The binder, an antibody Fv, covered a largely helical surface of a putative PIN-family toxin from a Flavobacteriaceae toxin-antitoxin system. On this surface, a hydrophobic patch lay among acidic and basic side chains.

Target sequence: MKKEKIILDTNLWISFIISDKLKSLDIILKENNVKFLYSSHLLEEIDNVIRRPKFKKYFSESNWYLLIELFTTYGIQIDVVSNLAICRDSKDNFLLNLAIDGKADFLITGDNDLLVLEKIENTRIVTFSDYINNKPIK

Starting design: VH: QVQLVQSGAEVKKPGASVKVSCKASGYTFTDYYIHWVRQAPGQGLEYMGWIDPYDGETNYAQKFQGRVTMTRDTSISTVYMEVRRLRSDDTAVYYCATDGSFTGVWGQGTLVTVSS VL: DIVMTQSPSSLSASVGDRVTITCRASQNIAFYLHWYQHEPGKAPKLLIYAATNLKGGVTSRFSGSGSGTDFTLTISTLQPEDFATYYCLQNVPWRLTFGGGTKVDIK

Every gain, loss and neutral result described here, like every structure, was computed rather than measured. Each trial mutated the best design so far, called the parent. Antibody residues are marked VH or VL and numbered sequentially along each chain; unmarked residues belong to the target.

## Trial 1

VH Glu57 to Asp, VH Ser101 to His and VL Trp94 to Phe were predicted to be neutral together. The shorter acid kept the Lys56 salt bridge, the histidine hydrogen-bonded to Glu44 and Asn48, and the phenylalanine rested against Glu61 and Trp64. The added contacts brought no net advantage, and the parent stayed.

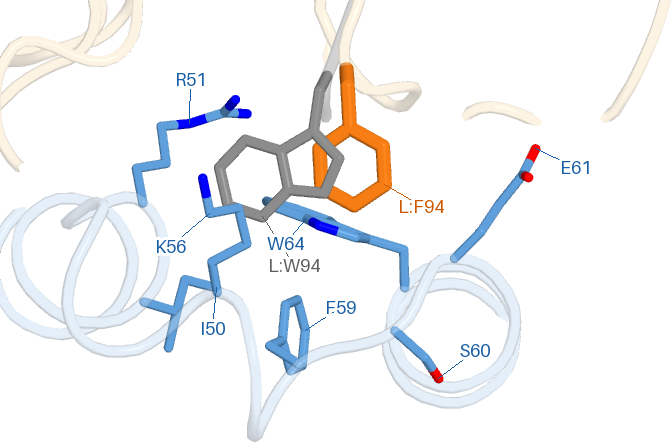
VL Trp94 to Phe (old side chain gray, new orange), with target residues including Glu61 and Trp64 in blue. These views use one predicted model apiece and draw its polar contacts as dashes; the text goes by what most predictions agree on, which may be fewer bonds.

## Trial 2

VH Asp31 to Asn, VH Glu57 to Asn and VL Asn91 to Phe scored far below the parent. The complex could not be modelled reliably. Phenylalanine cannot reproduce the side-chain hydrogen bond from VL Asn91 to Arg51, and neutralizing VH Glu57 precluded its Lys56 salt bridge; either may have mattered.

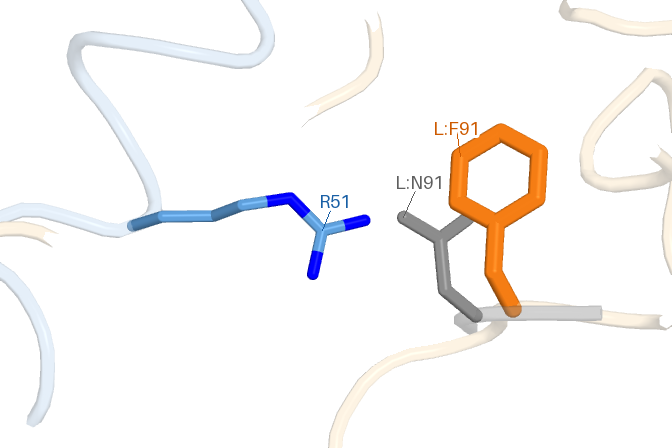
VL Asn91 to Phe, with target Arg51.

## Trial 3

VL Phe31 to Trp and VL Tyr32 to Phe were predicted to boost binding and were carried forward. The first position still met Leu43 and Phe71, and the second Arg51, Trp64 and Ile68. With partners unchanged, the larger ring or the missing hydroxyl may have better suited this mostly hydrophobic patch.

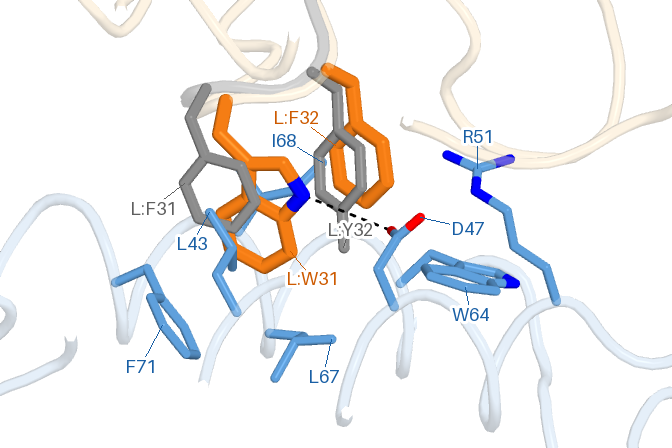
VL Phe31 to Trp and VL Tyr32 to Phe, with target Leu43, Trp64, Ile68 and Phe71.

## Trial 4

VH Asp52 to Lys, VH Asp55 to Tyr and VH Ser101 to Thr were predicted to be strongly deleterious. No dependable binding arrangement emerged. Both aspartates had paired with Lys56, so removing them while introducing a positive charge plausibly turned attraction into repulsion.

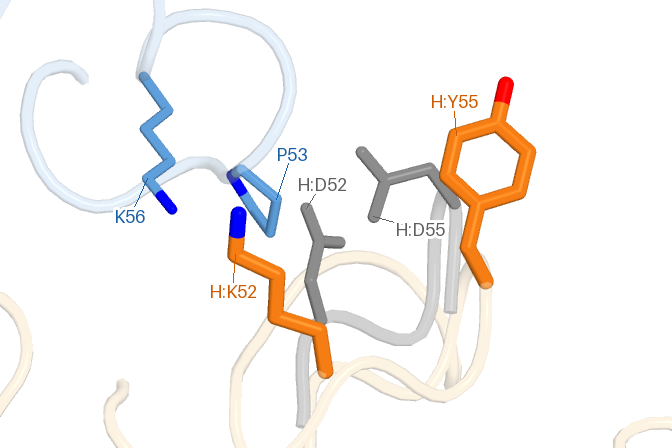
VH Asp52 to Lys and VH Asp55 to Tyr, with target Pro53 and Lys56.

## Trial 5

With VH Tyr33 to Trp and VL Gln27 to Tyr, the design was inferior by the score. The tryptophan lay against Lys56 instead of Pro53, while VL Tyr27 still touched Tyr65 but lacked the glutamine's hydrogen bond. Either loss could have been responsible.

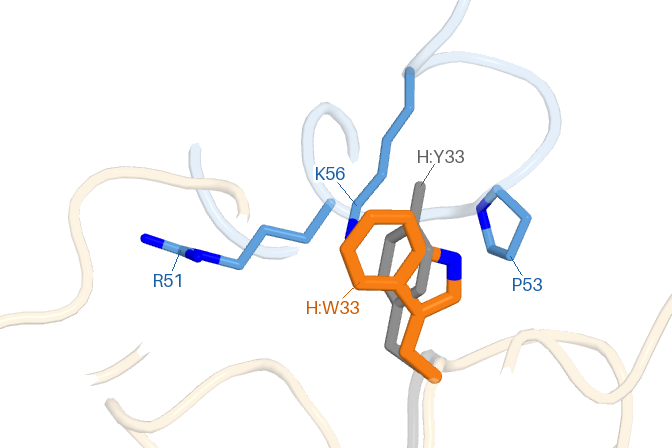
VH Tyr33 to Trp, with target Arg51, Pro53 and Lys56.

## Trial 6

VH Tyr32 to Asp, VH Gly100 to Ser and VL Asn91 to Asp were predicted to diminish binding sharply. A salt bridge to Arg51 replaced the asparagine's hydrogen bonds and packing, while neither new VH residue engaged the target appreciably. Packing was also lost at Glu44, Pro53 and Ile68, suggesting a wider disturbance.

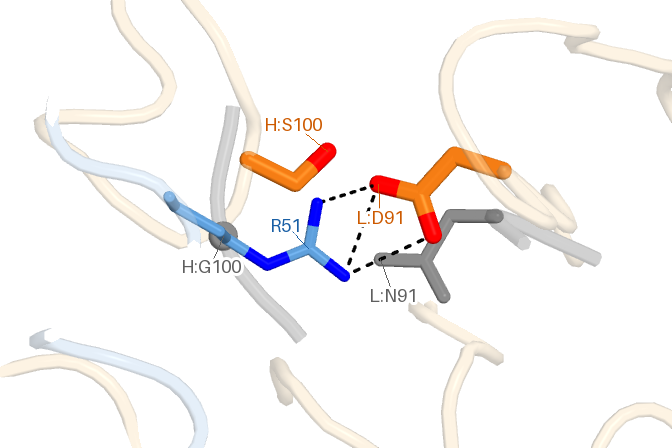
VL Asn91 to Asp and VH Gly100 to Ser, with target Arg51.

## Trial 7

VH Tyr33 to Phe with VH Asp52 to Gln scored about level with the parent, which was retained. Both positions still contacted Pro53. The salt bridges from VH Asp52 and VH Asp55 to Lys56 disappeared, perhaps offset by new packing of VH Phe33 and VH Trp50 against that lysine.

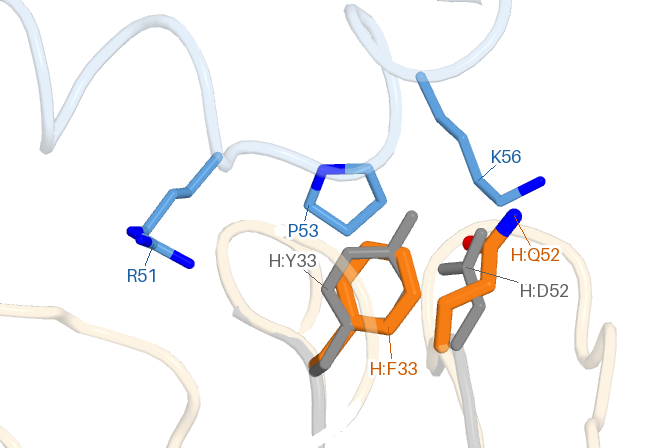
VH Tyr33 to Phe and VH Asp52 to Gln, with target Pro53 and Lys56.

## Trial 8

VH Ser101 to Asp and VL Ala30 to Leu were far inferior by the score. The serine's hydrogen bond to Asp47 was lost, leaving a carboxylate near an acidic stretch. The leucine reached Phe71, but VL Phe32 and VL Val92 lost contact with Ile68, possibly through crowding.

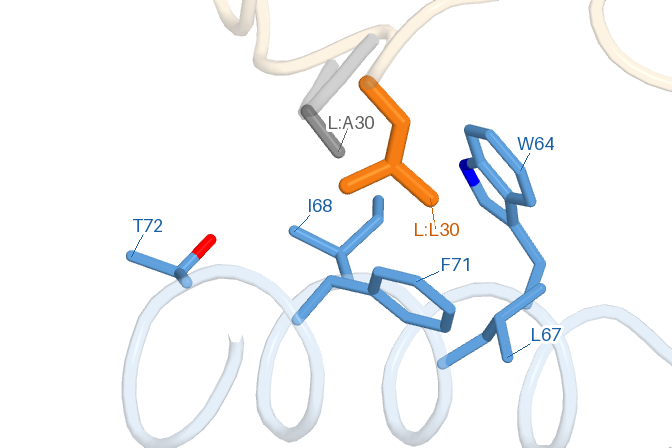
VL Ala30 to Leu, with target Trp64, Ile68 and Phe71.

## Trial 9

VH Ser101 to Asn and VH Phe102 to Tyr were predicted to be deleterious. The tyrosine kept the ring's packing and added hydrogen bonding to the target backbone, whereas the asparagine gave up the bond to Asp47. This exchange did not clearly explain the decline.

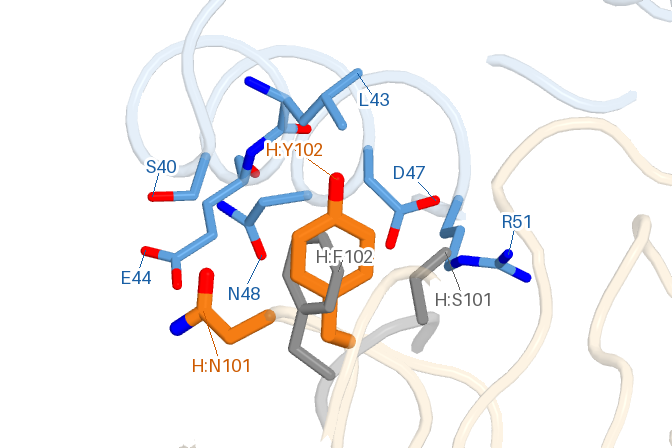
VH Ser101 to Asn and VH Phe102 to Tyr, with target Leu43, Glu44 and Asp47.

## Trial 10

Combining VH Tyr32 to Leu, VH Asp99 to His and VL Ala50 to Asp was predicted to diminish binding greatly. The histidine forfeited a salt bridge to Arg51, and VL Asp50 placed negative charge beside Asp47. Since the leucine only grazed Pro53, electrostatics seemed the likelier cause.

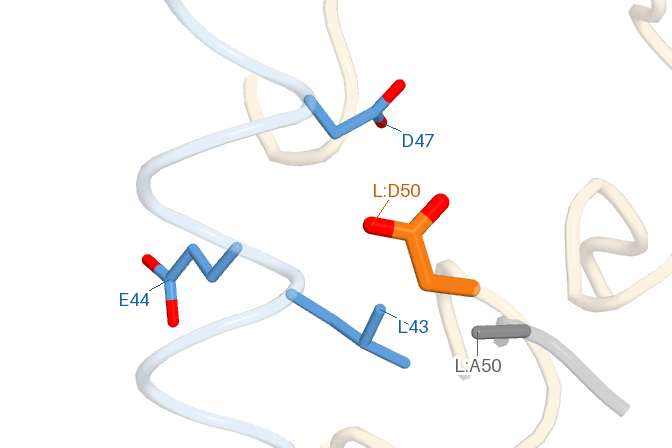
VL Ala50 to Asp, with target Leu43, Glu44 and Asp47.

## Trial 11

VH Asp31 to Tyr and VL Pro93 to Leu scored below the parent. The tyrosine leaned against Arg52, and the leucine kept Trp64 while exchanging Arg51 for Glu61. Uncharged bulk may have been a poor match for Arg52 or Glu61.

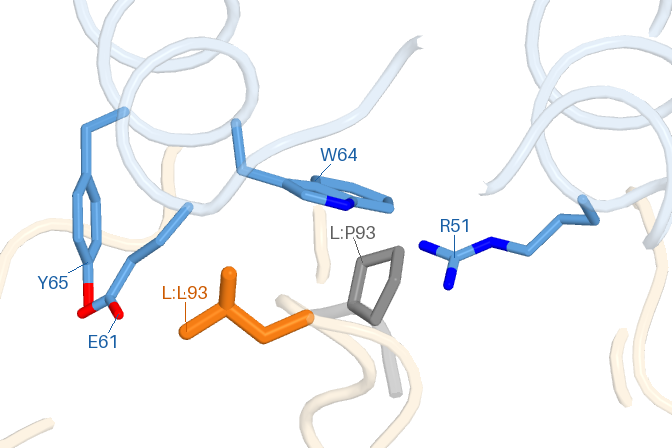
VL Pro93 to Leu, with target Arg51, Glu61 and Trp64.

## Trial 12

VH Tyr33 to Phe, VH Ser101 to Asn and VH Phe102 to Leu were predicted to be neutral and were not kept. The new phenylalanine added contact with Lys56, and the asparagine traded the Asp47 hydrogen bond for packing against Asn48. These gains may have balanced the leucine's withdrawal from Leu43, Glu44 and Asp47.

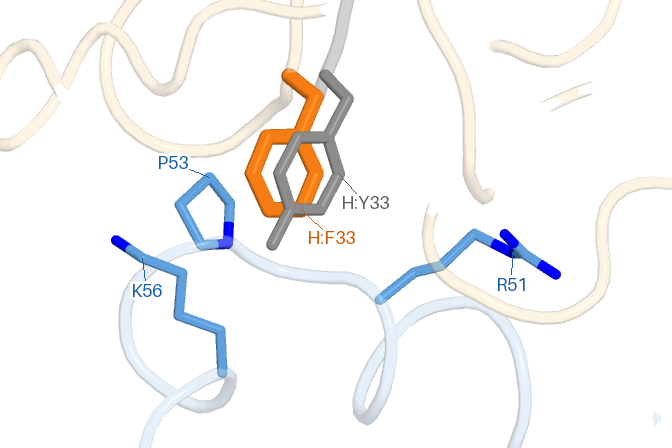
VH Tyr33 to Phe, with target Arg51, Pro53 and Lys56.

## Trial 13

VH Phe102 to Ile and VL Asn53 to Pro were predicted to diminish binding. Of the ring's partners, isoleucine retained only Glu44, while proline touched Ser40 but lost the Gln77 hydrogen bond. Because trial 12 had tolerated losing that ring, the proline was a plausible, unproven cause.

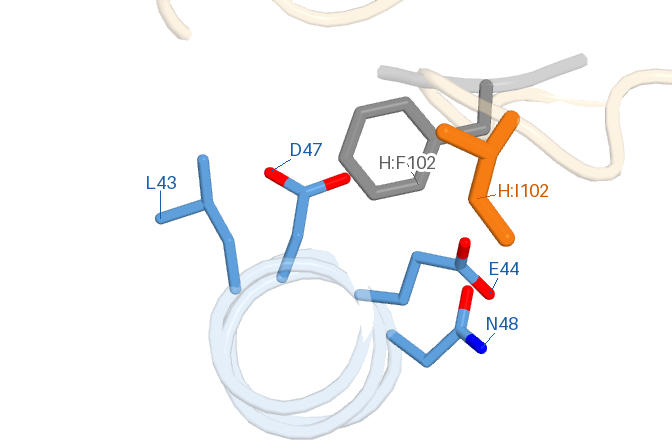
VH Phe102 to Ile, with target Leu43, Glu44 and Asp47.

## Trial 14

VH Asp52 to Ile, VL Pro93 to Lys and VL Trp94 to Asp scored above the parent and were adopted. The lysine stayed against Trp64, paired with Glu61 and made a backbone hydrogen bond to Arg51. That charge pairing, unavailable to the earlier leucine, may have helped. The isoleucine kept contact with Pro53, although VH positions 52 and 55 lost their Lys56 salt bridges, and VL Asp94 gave up packing against Trp64.

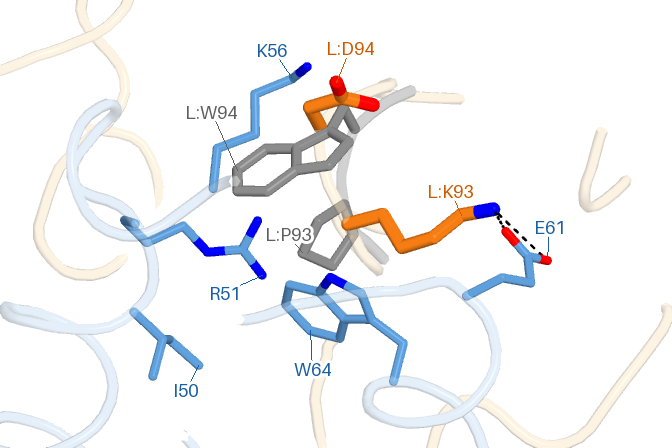
VL Pro93 to Lys and VL Trp94 to Asp, with target Arg51, Lys56, Glu61 and Trp64.

## Trial 15

VH Asp31 to Asn, VL Phe32 to Leu and VL Tyr49 to Glu were predicted to be highly deleterious. The asparagine broke the parent's salt bridge to Arg52, and the leucine no longer reached Ile50. The framework glutamate replaced a hydrogen bond to Glu44 with a nearby like charge. Each could have contributed.

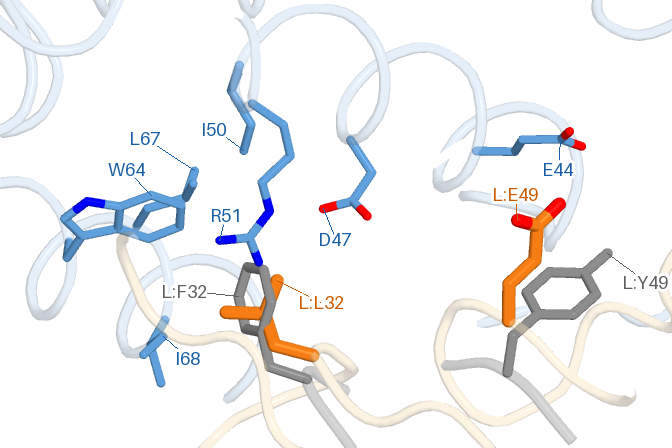
VL Phe32 to Leu and VL Tyr49 to Glu, with target Glu44, Ile50 and Trp64.

## Trial 16

VH Tyr32 to Phe, VH Tyr54 to Glu and VH Gly100 to Gln were predicted to be beneficial and gave a new parent. VH Phe32 settled against Asn48, Arg51 and Arg52, where tyrosine had only skimmed the surface. The glutamate made no persistent contact and the glutamine merely brushed Asn48, so closer aromatic packing was the simplest explanation, although it was not tested alone.

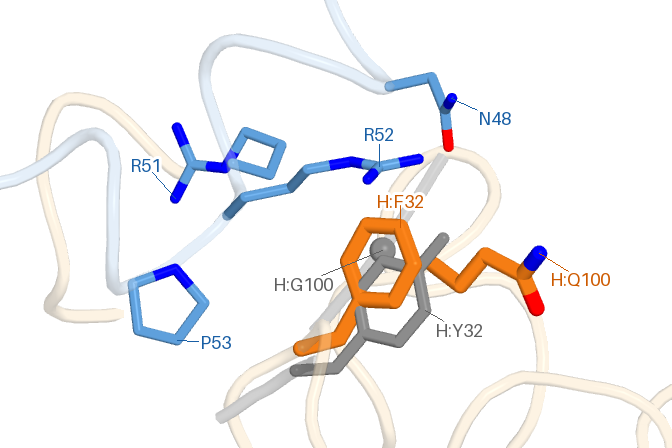
VH Tyr32 to Phe and VH Gly100 to Gln, with target Asn48, Arg51 and Arg52.

## Trial 17

VH Ile52 to Tyr and VL Asn53 to Tyr were inferior by the score. VH Tyr52 still met Pro53. VL Tyr53 spread across Ser39, Ser40 and Gln77, hydrogen-bonding to the Ser40 backbone instead of Gln77. That switch, or the accompanying loss of the salt bridge between VH Glu57 and Lys56, may have outweighed the extra packing.

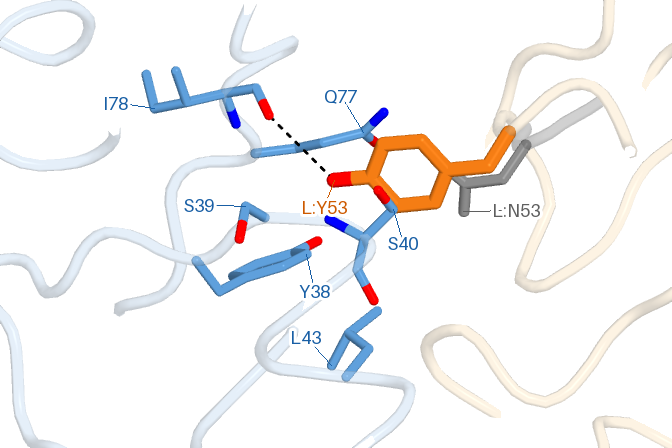
VL Asn53 to Tyr, with target Ser39, Ser40 and Gln77.

## The best design and the target's preferences

The best design came from trial 16 and also carried the mutations of trials 3 and 14. It scored far above the starting design, and its interface was predicted with confidence.

Final design: VH: QVQLVQSGAEVKKPGASVKVSCKASGYTFTDFYIHWVRQAPGQGLEYMGWIIPEDGETNYAQKFQGRVTMTRDTSISTVYMEVRRLRSDDTAVYYCATDQSFTGVWGQGTLVTVSS VL: DIVMTQSPSSLSASVGDRVTITCRASQNIAWFLHWYQHEPGKAPKLLIYAATNLKGGVTSRFSGSGSGTDFTLTISTLQPEDFATYYCLQNVKDRLTFGGGTKVDIK

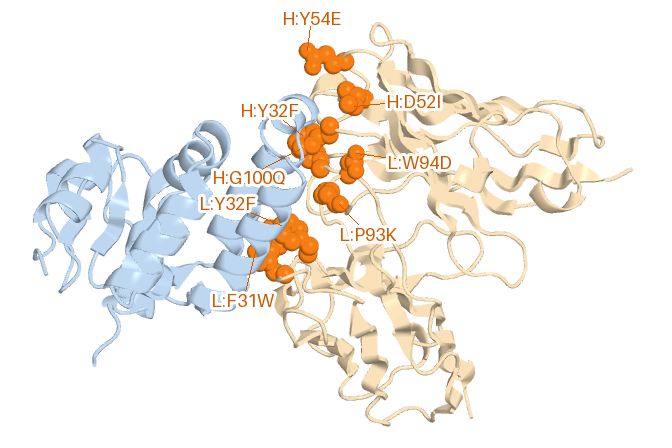
The final complex, with the target pale blue, the binder pale orange and the mutated side chains as orange spheres.

On the hydrophobic patch, the predictions favored aromatic rings: VL Trp31 against Leu43 and Phe71, and VL Phe32 against Ile50, Trp64 and Ile68, beside a small VL Ala30. Along the basic stretch, they favored packing from VH Phe32 over Arg51 and Arg52, and from VH Tyr33 and VH Ile52 over Pro53. Complementary charges joined VH Asp31 to Arg52, VH Glu57 to Lys56 and VL Lys93 to Glu61. Neutral hydrogen-bonding residues completed the interface, with VL Asn91 at Arg51, VL Tyr49 at Glu44, VL Gln27 at Tyr65 and VL Asn53 at Gln77.

Because mutations were always combined, individual preferences remained inferences. With that caveat, the predictions favored keeping VL Asn91 and VH Asp99, and avoiding acids near Glu44 and Asp47, positive charge near Lys56, and extra bulk that cost existing packing or hydrogen bonds.